The target is an Smr domain-containing protein from the Bacteroidota/Chlorobiota group.

Target sequence: MAYPRLTDDGRCVVLDLHGVRLAEARPLVLRVVAEAARRGRAQVRLIHGSSTTEPQGARPTIKRMLHEMLETGAFAPHITQALPLQNELLLALDLTATPDPRPIRLAECWPR

Starting minibinder sequence: MSKEKIREIEREIRKLLRPFAEEIAELLREAEDNIDNPEKLITIFKMILLIIIHAIRRIIAIFRRAREAERQ

Co-folded model of the target and the binder:
């Protein structure tokens, strides 16, 4: 299975970030969240995984990047609530947009 | 609206609601695991409320479509 992976069922967007380089991960996440909001999705699930090794090692991780983005307000104005879980960050989006049934594709959001 | 149409709408709503119910069940298990963390419990229940609001919007859309189909 190739990573990253994006699925969109019209209600929830799942973005699996395993194996994504940090430089590409941040702009990808921002584009996916913005597009999910624009297409009227209810949630975005950002899967970053959980390791049995030290999660706060010397290297930055996707988990740490996502939590920093949340703390600095990078997902505003799109989200109304966030829930950090062991393997993912769950974002509840603003439900103001009319749902667009066209599924979001990874290629539409991939950073340059 | 006929009895047959009402039953068809009910089946559509039940099918629609299954993934919402599954997600709520996951969040309730998360709440149980965090029973001693009131800030996280509040956040979890806020998430559940947002899911319910979204489900209601989808149910309203089903009734709107059914009404439009009858007018045609």
């Amino acid at each position: 299975m190739a990573y990253p992976r994006l699925t969109d069922d019209g209600r929830c967007v799942v973005l699996d970030l395993h194996g994504v380089r940090l430089a590409e991960a941040r702009p990808l996440v921002l584009r996916v969240v913005a597009e999910a909001a624009r297409r009227g999705r209810a949630q975005v699930r950002l899967i970053h995984g959980s390791s049995t090794t030290e999660p706060q090692g010397a290297r930055p991780t996707i988990k740490r990047m996502l939590h920093e983005m949340l703390e600095t307000g990078a997902f505003a104005p799109h989200i109304t609530q966030a829930l950090p879980l062991q393997n993912e960050l769950l974002l509840a989006l603003d439900l103001t947009a009319t749902p667009d049934p066209r599924p979001i594709r990874l290629a539409e959001c991939w950073p340059r | 609206m006929s009895k047959e149409k009402i039953r068809e709408i009910e089946r559509e709503i039940r099918k629609l609601l299954r993934p919402f119910a599954e997600e709520i069940a996951e969040l309730l298990r998360e709440a149980e695991d965090n029973i001693d963390n009131p800030e996280k419990l509040i956040t979890i229940f806020k998430m559940i409320l947002l899911i319910i609001i979204h489900a209601i919007r989808r149910i309203i859309a089903i009734f709107r479509r059914a009404r439009e189909a009858e007018r045609q």

All structures and effects described here are computed predictions about the binding interface, not measurements.

What does R57G, in the binder's second helix, do to the starting design? It is expected to hurt. R57 lies against the target's loop residue L95 and hydrogen bonds to its backbone. Glycine has no side chain for either job and also tends to loosen helices, which may be why the mutant cannot be placed reliably on the target. The starting design remains the template, the best design so far on which each mutant is built.

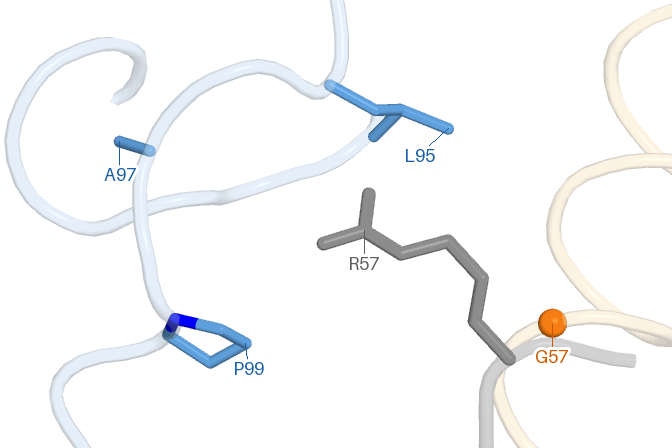
R57G near target L95, A97 and P99, with the old side chain in gray, the new one in orange and the target's residues in blue. Here and below, any dashes link polar atoms that lie close in one sampled model; the discussion ignores those that don't recur across predictions.

How does R57N compare? Computed binding stays about level, so the template is unchanged. The shorter asparagine only grazes target L95 and makes no hydrogen bond to it. That bond therefore seems dispensable, although having some side chain here may matter.

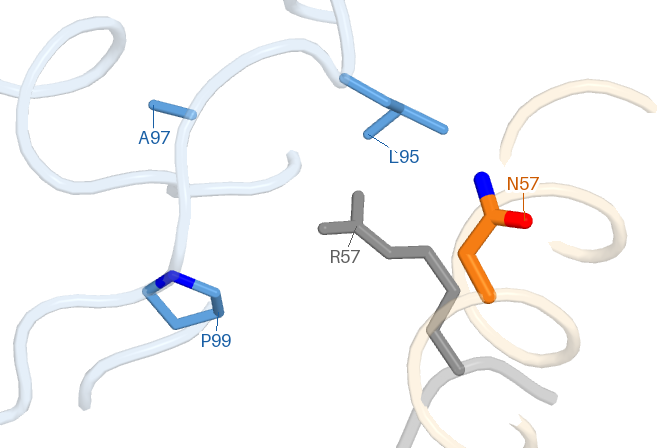
R57N beside target L95, A97 and P99.

What if L50F, I51M and R57E are made together? This mutant underperforms in silico and is dropped. In the template, binder L50 brushes target T80, Q81, A92 and L95, while I51 brushes target Q43. The mutations add an aromatic ring, make the next side chain more flexible and reverse the charge beside L95. With no trustworthy model of the complex, none can be singled out.

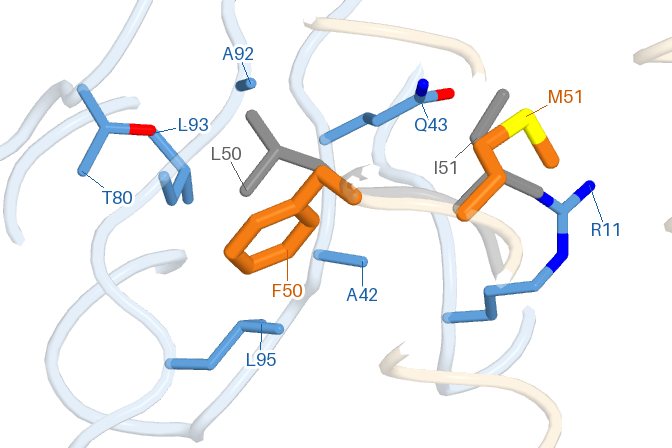
L50F and I51M overlaid on the template's pose, with target R11, A42, Q43, T80, A92, L93 and L95.

How does the combination of E23R, L27N and R57K fare? It is predicted to destabilize the complex severely, and no dependable binding position emerges. E23, in the binder's first helix, forms a salt bridge with target R11 and a hydrogen bond to target Q43, so an arginine there would set positive against positive. L27N puts a polar group where leucine skims target L83 and L90. Either could be costly, but this mutant cannot separate them from each other or from R57K.

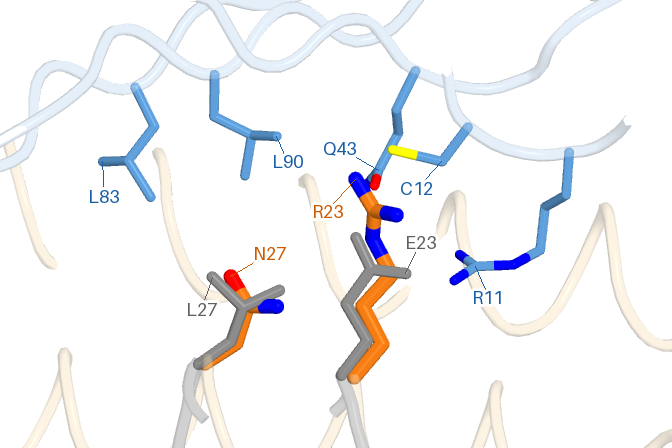
E23R and L27N overlaid on the template's pose, with target R11, C12, Q43, L83 and L90.

What happens with M47S? Computed binding falls sharply. M47 extends from the second helix onto the target's strands, covering Q81, L83, L90 and A92. The mutant's placement is uncertain, but a small, polar serine would presumably leave this largely hydrophobic patch uncovered. Methionine stays.

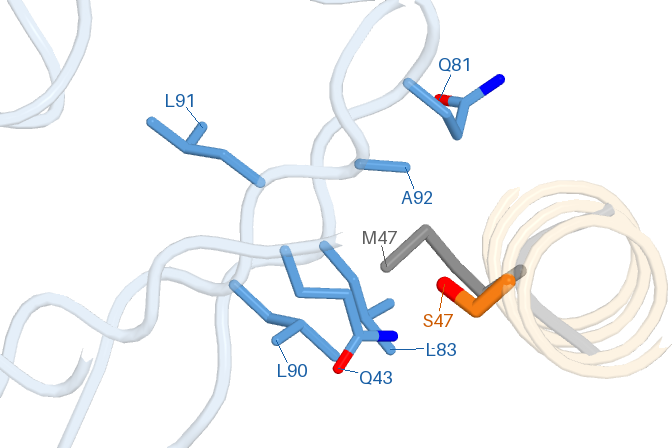
M47S overlaid on the template's pose, with target Q43, Q81, L83, L90, L91 and A92.

What does R57K do on its own? It is expected to help, and this mutant becomes the template. Like arginine, lysine rests its long side chain on target L95 and hydrogen bonds to that residue's backbone, so the contacts do not explain the gain. The result does suggest that E23R, L27N or both were behind the earlier triple mutant's decline.

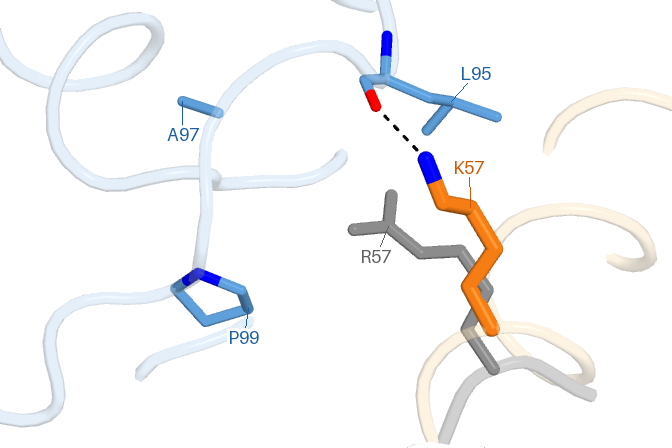
R57K beside target L95, A97 and P99.

What is the effect of E30D with K40E? The pair is predicted to be very harmful and is not kept. Binder E30 leans on target L85, while binder K40 lies along target L83 and hydrogen bonds to the backbone of P84. Aspartate has less reach than glutamate, and glutamate cannot donate a hydrogen bond as lysine does. Both are plausible losses, though the modelled complex is too uncertain to confirm either.

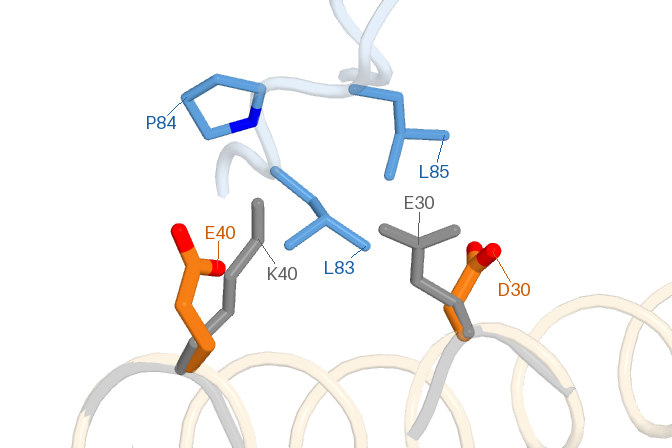
K40E and E30D overlaid on the template's pose, with target L83, P84 and L85.

How do F20L, M47F and I51L perform together? They outperform the template in silico, and all are carried forward. F47 keeps methionine's contacts with target Q81, L83, L90 and A92, gives up A82, and reaches Q43 and L91. L51 settles against target Q43, which isoleucine only grazed, whereas L20 makes less contact with target R11 than phenylalanine did. Elsewhere, binder E26 gains a salt bridge with target R45, and binder K46 a hydrogen bond to target Q81. Fuller hydrophobic coverage of the strands is a likely reason for the gain, but no one mutation can take the credit.

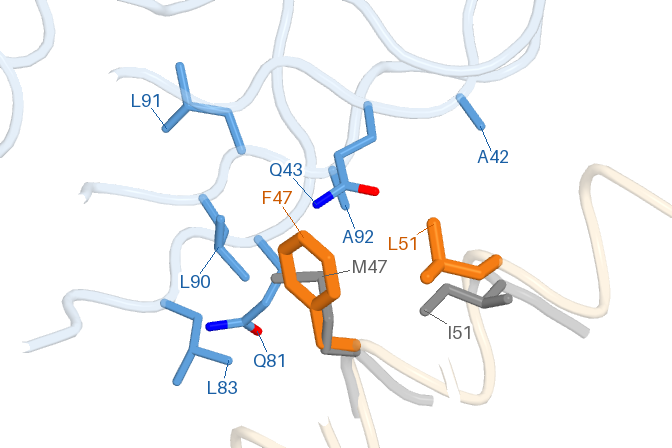
M47F and I51L among target A42, Q43, Q81, L83, L90, L91 and A92.

What follows from introducing L20W and E23W? Computed binding drops steeply, and the template stands. Both positions face target R11, which L20 touches lightly and E23 holds in a salt bridge. Tryptophan at 23 can form no such bridge, and the bulky rings, a helical turn apart, may crowd the site. That remains an inference, since the mutant has no well-defined position on the target.

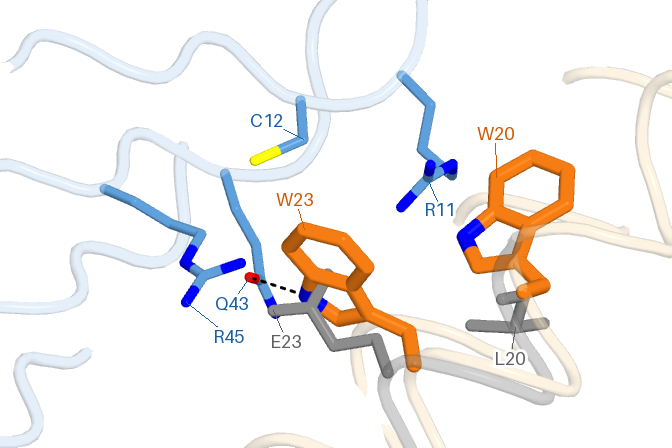
E23W and L20W near target R11, C12, Q43 and R45.

What about T43Y, in the binder's second helix? It is expected to hurt badly and is discarded. Threonine sits against target Q81 and L83. Tyrosine still touches L83, and its backbone hydrogen bonds to Q81, but its neighbors suffer: binder K40 loses its hold on target L83 and P84, and binder K46 loses its hydrogen bond to Q81. The large ring probably disturbs the close fit of this helix against the strand.

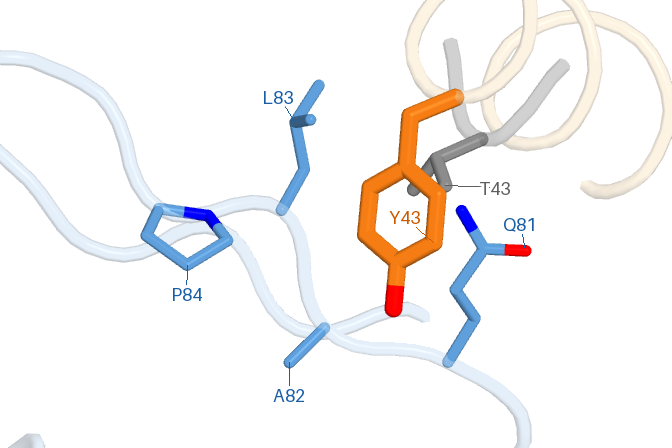
T43Y beside target Q81, A82, L83 and P84.

How does the binder respond to L20M? The mutation is predicted to be harmful, so leucine stays. Methionine skims target R11 much as leucine does, yet farther away binder K46 loses its hydrogen bond to target Q81 and binder L51 loses its contact with target Q43. This suggests a shift in how the binder sits, for which the local contacts offer no cause.

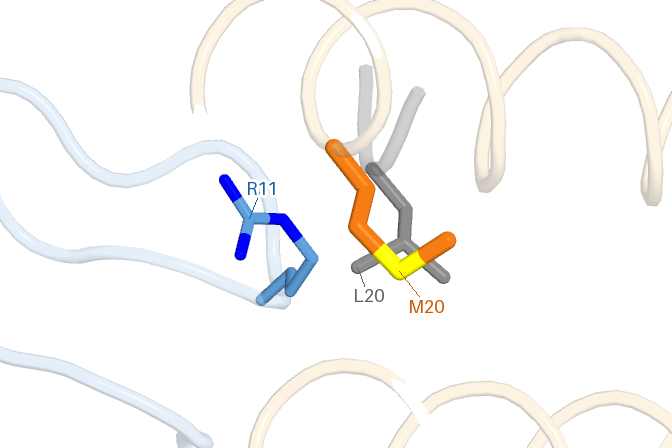
L20M next to target R11.

What comes of combining L20E, K46L and R58P? The mutant underperforms by a wide margin in silico and cannot be positioned with confidence. L20E brings an acid near target R11, and K46L removes the amine that hydrogen bonds to target Q81. Binder R58 hydrogen bonds to the backbone of target G10 and rests on P99, while proline lacks that reach and tends to break helices. The proline is a natural suspect, but the mutations are not tested apart.

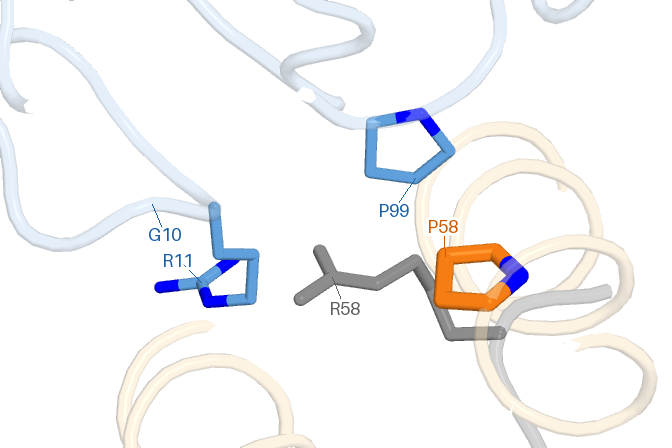
R58P overlaid on the template's pose, with target G10, R11 and P99.

What do P19L and A61H do as a pair? They are predicted to stabilize the complex greatly, and this mutant becomes the template. Binder P19 only brushes target D9 and R11, whereas leucine makes full contact with both and may also make the first helix more regular. A61 has no lasting target contact, but histidine reaches the loop residues T98 and P99. In addition, binder L16 now meets target R11, and binder L51 touches target A42 and hydrogen bonds through its backbone to R11. E23 loses its hydrogen bond to target Q43. The wider grip on the target's loops probably accounts for the gain, though each mutation's share is unknown.

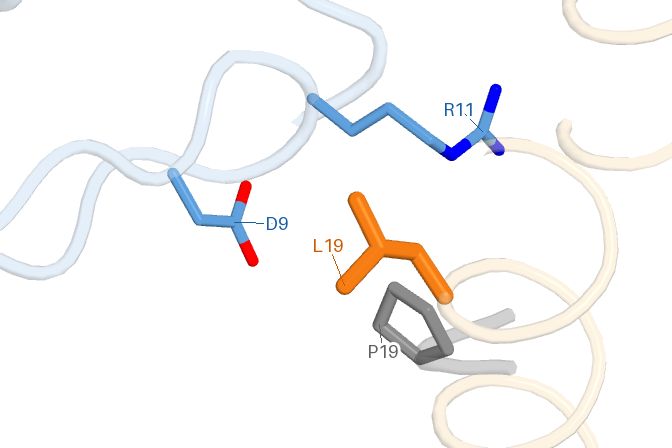
P19L beside target D9 and R11.

What does the charge reversal E22K do? It is predicted to be harmless but brings no clear gain, so it is not adopted. Neither glutamate nor lysine at this first-helix position makes a steady contact with the target, which is probably why the charge matters so little here.

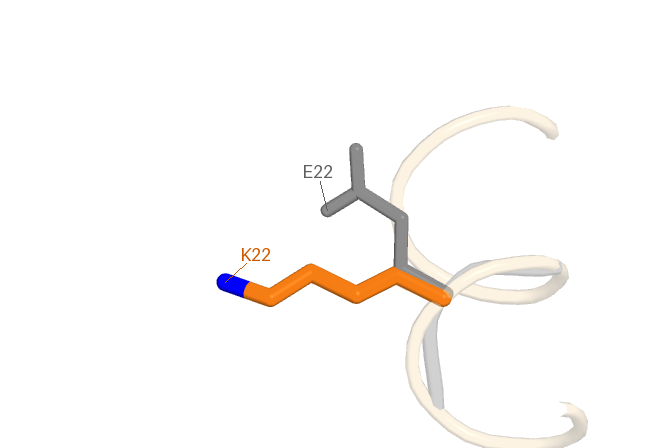
E22K, with no target residue close enough to be drawn.

What happens when the binder carries L20R? Computed binding goes down markedly, and leucine is retained. L20 lies at the edge of target R11, so arginine would bring like charges together. Repulsion is a reasonable guess, although the mutant's placement is unreliable, and charge cannot explain why neutral methionine also fares worse here.

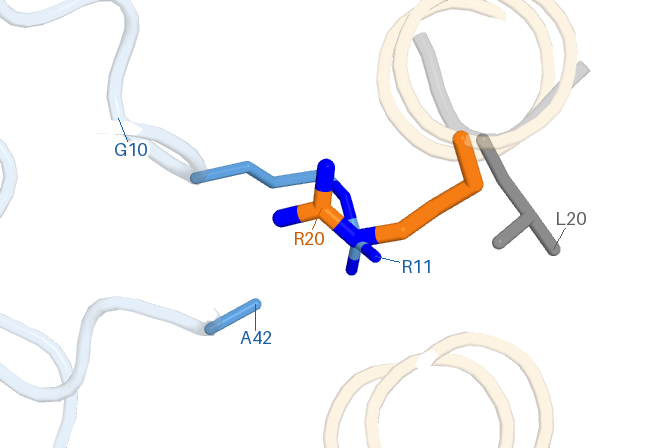
L20R overlaid on the template's pose, with target G10, R11 and A42.

How about I6R, near the start of the first helix? The mutant performs about as well as the template in silico and does not replace it. Neither residue engages the target, so even a switch from hydrophobic to charged appears to leave the interface undisturbed.

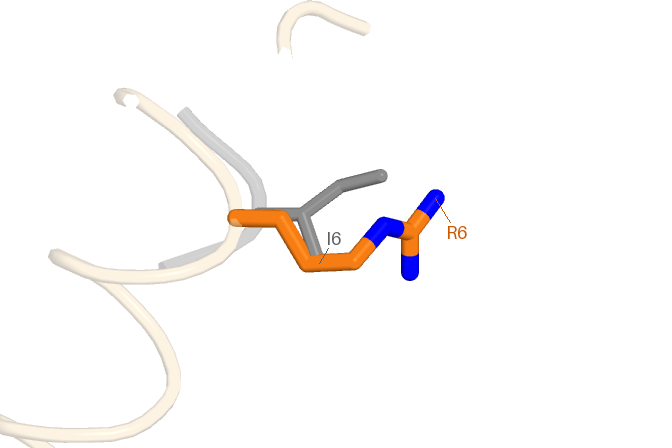
I6R, with no target residue near enough to show.

What is the effect of T43G? It is expected neither to help nor to hurt appreciably, and threonine stays. Glycine gives up the side-chain contacts with target Q81 and L83, while its backbone hydrogen bonds to Q81. Taken with T43Y, this suggests that binder position 43 tolerates losing bulk far better than gaining it.

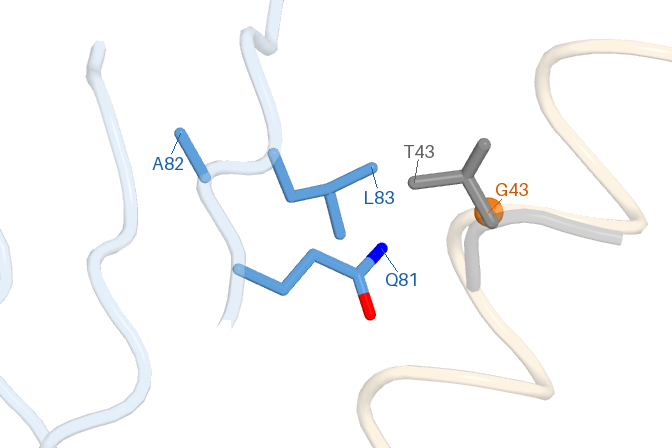
T43G beside target Q81, A82 and L83.

What if E22K is paired with D36G? Computed binding hardly moves, and the template is kept. D36 lies in the loop joining the binder's helices, and neither position holds a steady target contact before or after mutation. Removing these acidic side chains seems to matter little to the interface.

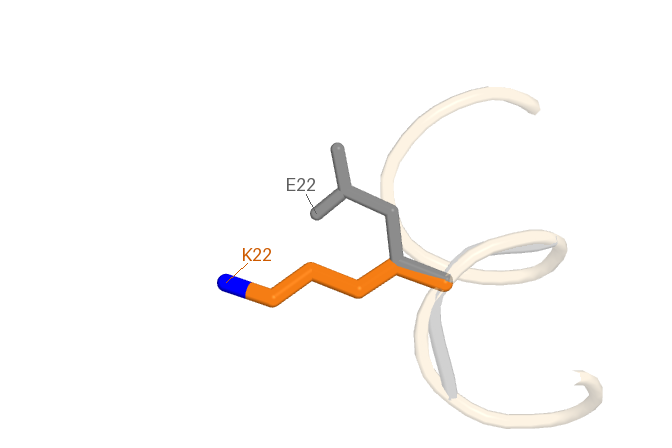
E22K from the double mutant, with no target residue within drawing range.

How does a mutant with L50Y, L51D and K57A fare? It is predicted to destabilize the complex strongly and is set aside. Y50 touches target T80, Q81 and A92, just as leucine does, while A57 no longer reaches target L95. D51 trades leucine's packing against target A42 and Q43, and its backbone bond to R11, for a salt bridge with R11 and a hydrogen bond to Q43. Binder E23 regains its hydrogen bond to Q43 but loses its own salt bridge with R11, and binder L16 loses contact with R11 too. The new salt bridge thus seems merely to displace an old one while hydrophobic contact is lost, though no single mutation can be blamed.

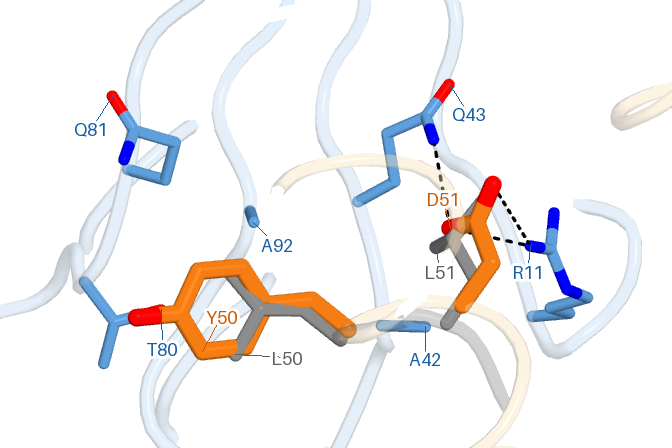
L50Y and L51D among target R11, A42, Q43, T80, Q81 and A92.

The best design overall is the template that emerges from P19L and A61H, which also carries F20L, M47F, I51L and R57K. It far outperforms the starting design in silico, and its interface is modelled with confidence.

Final sequence: MSKEKIREIEREIRKLLRLLAEEIAELLREAEDNIDNPEKLITIFKFILLLIIHAIKRIIHIFRRAREAERQ

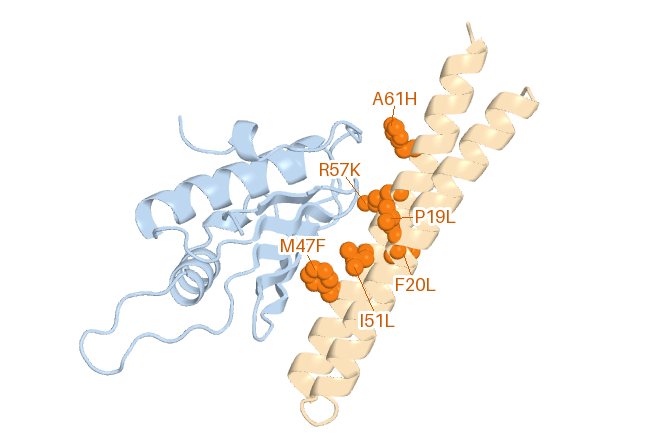
The whole final complex, with the target in pale blue, the binder in pale orange and the side chains that differ from the start as orange spheres.

For this target, the predictions favor a hydrophobic helix face laid across the strands. At its center is a large nonpolar residue at binder position 47, phenylalanine in the best design, covering target Q81, L83, L90 and A92, with I44, L50 and L51 around it. Binder position 43 suits a small side chain. Along the edges, binder K40 and K46 supply hydrogen bonds to target P84 and Q81, E26 pairs with target R45, and E30 rests on target L85.

On the target's loops, the predictions favor surrounding R11 with binder leucines at 16, 19 and 20, an acid at 23 and a hydrogen bond from H54. Lysine is the preferred residue at binder position 57, against target L95, and R58 and H61 extend the interface to target P99. Binder positions 6, 22 and 36 tolerate the changes tried.

The mutations to avoid, on these predictions, are serine at binder position 47, tyrosine at 43, arginine or methionine at 20, and glycine at 57. Replacing E23 or K40, putting an acid at 51 and putting proline at 58 also look risky, though that evidence comes only from combined mutations.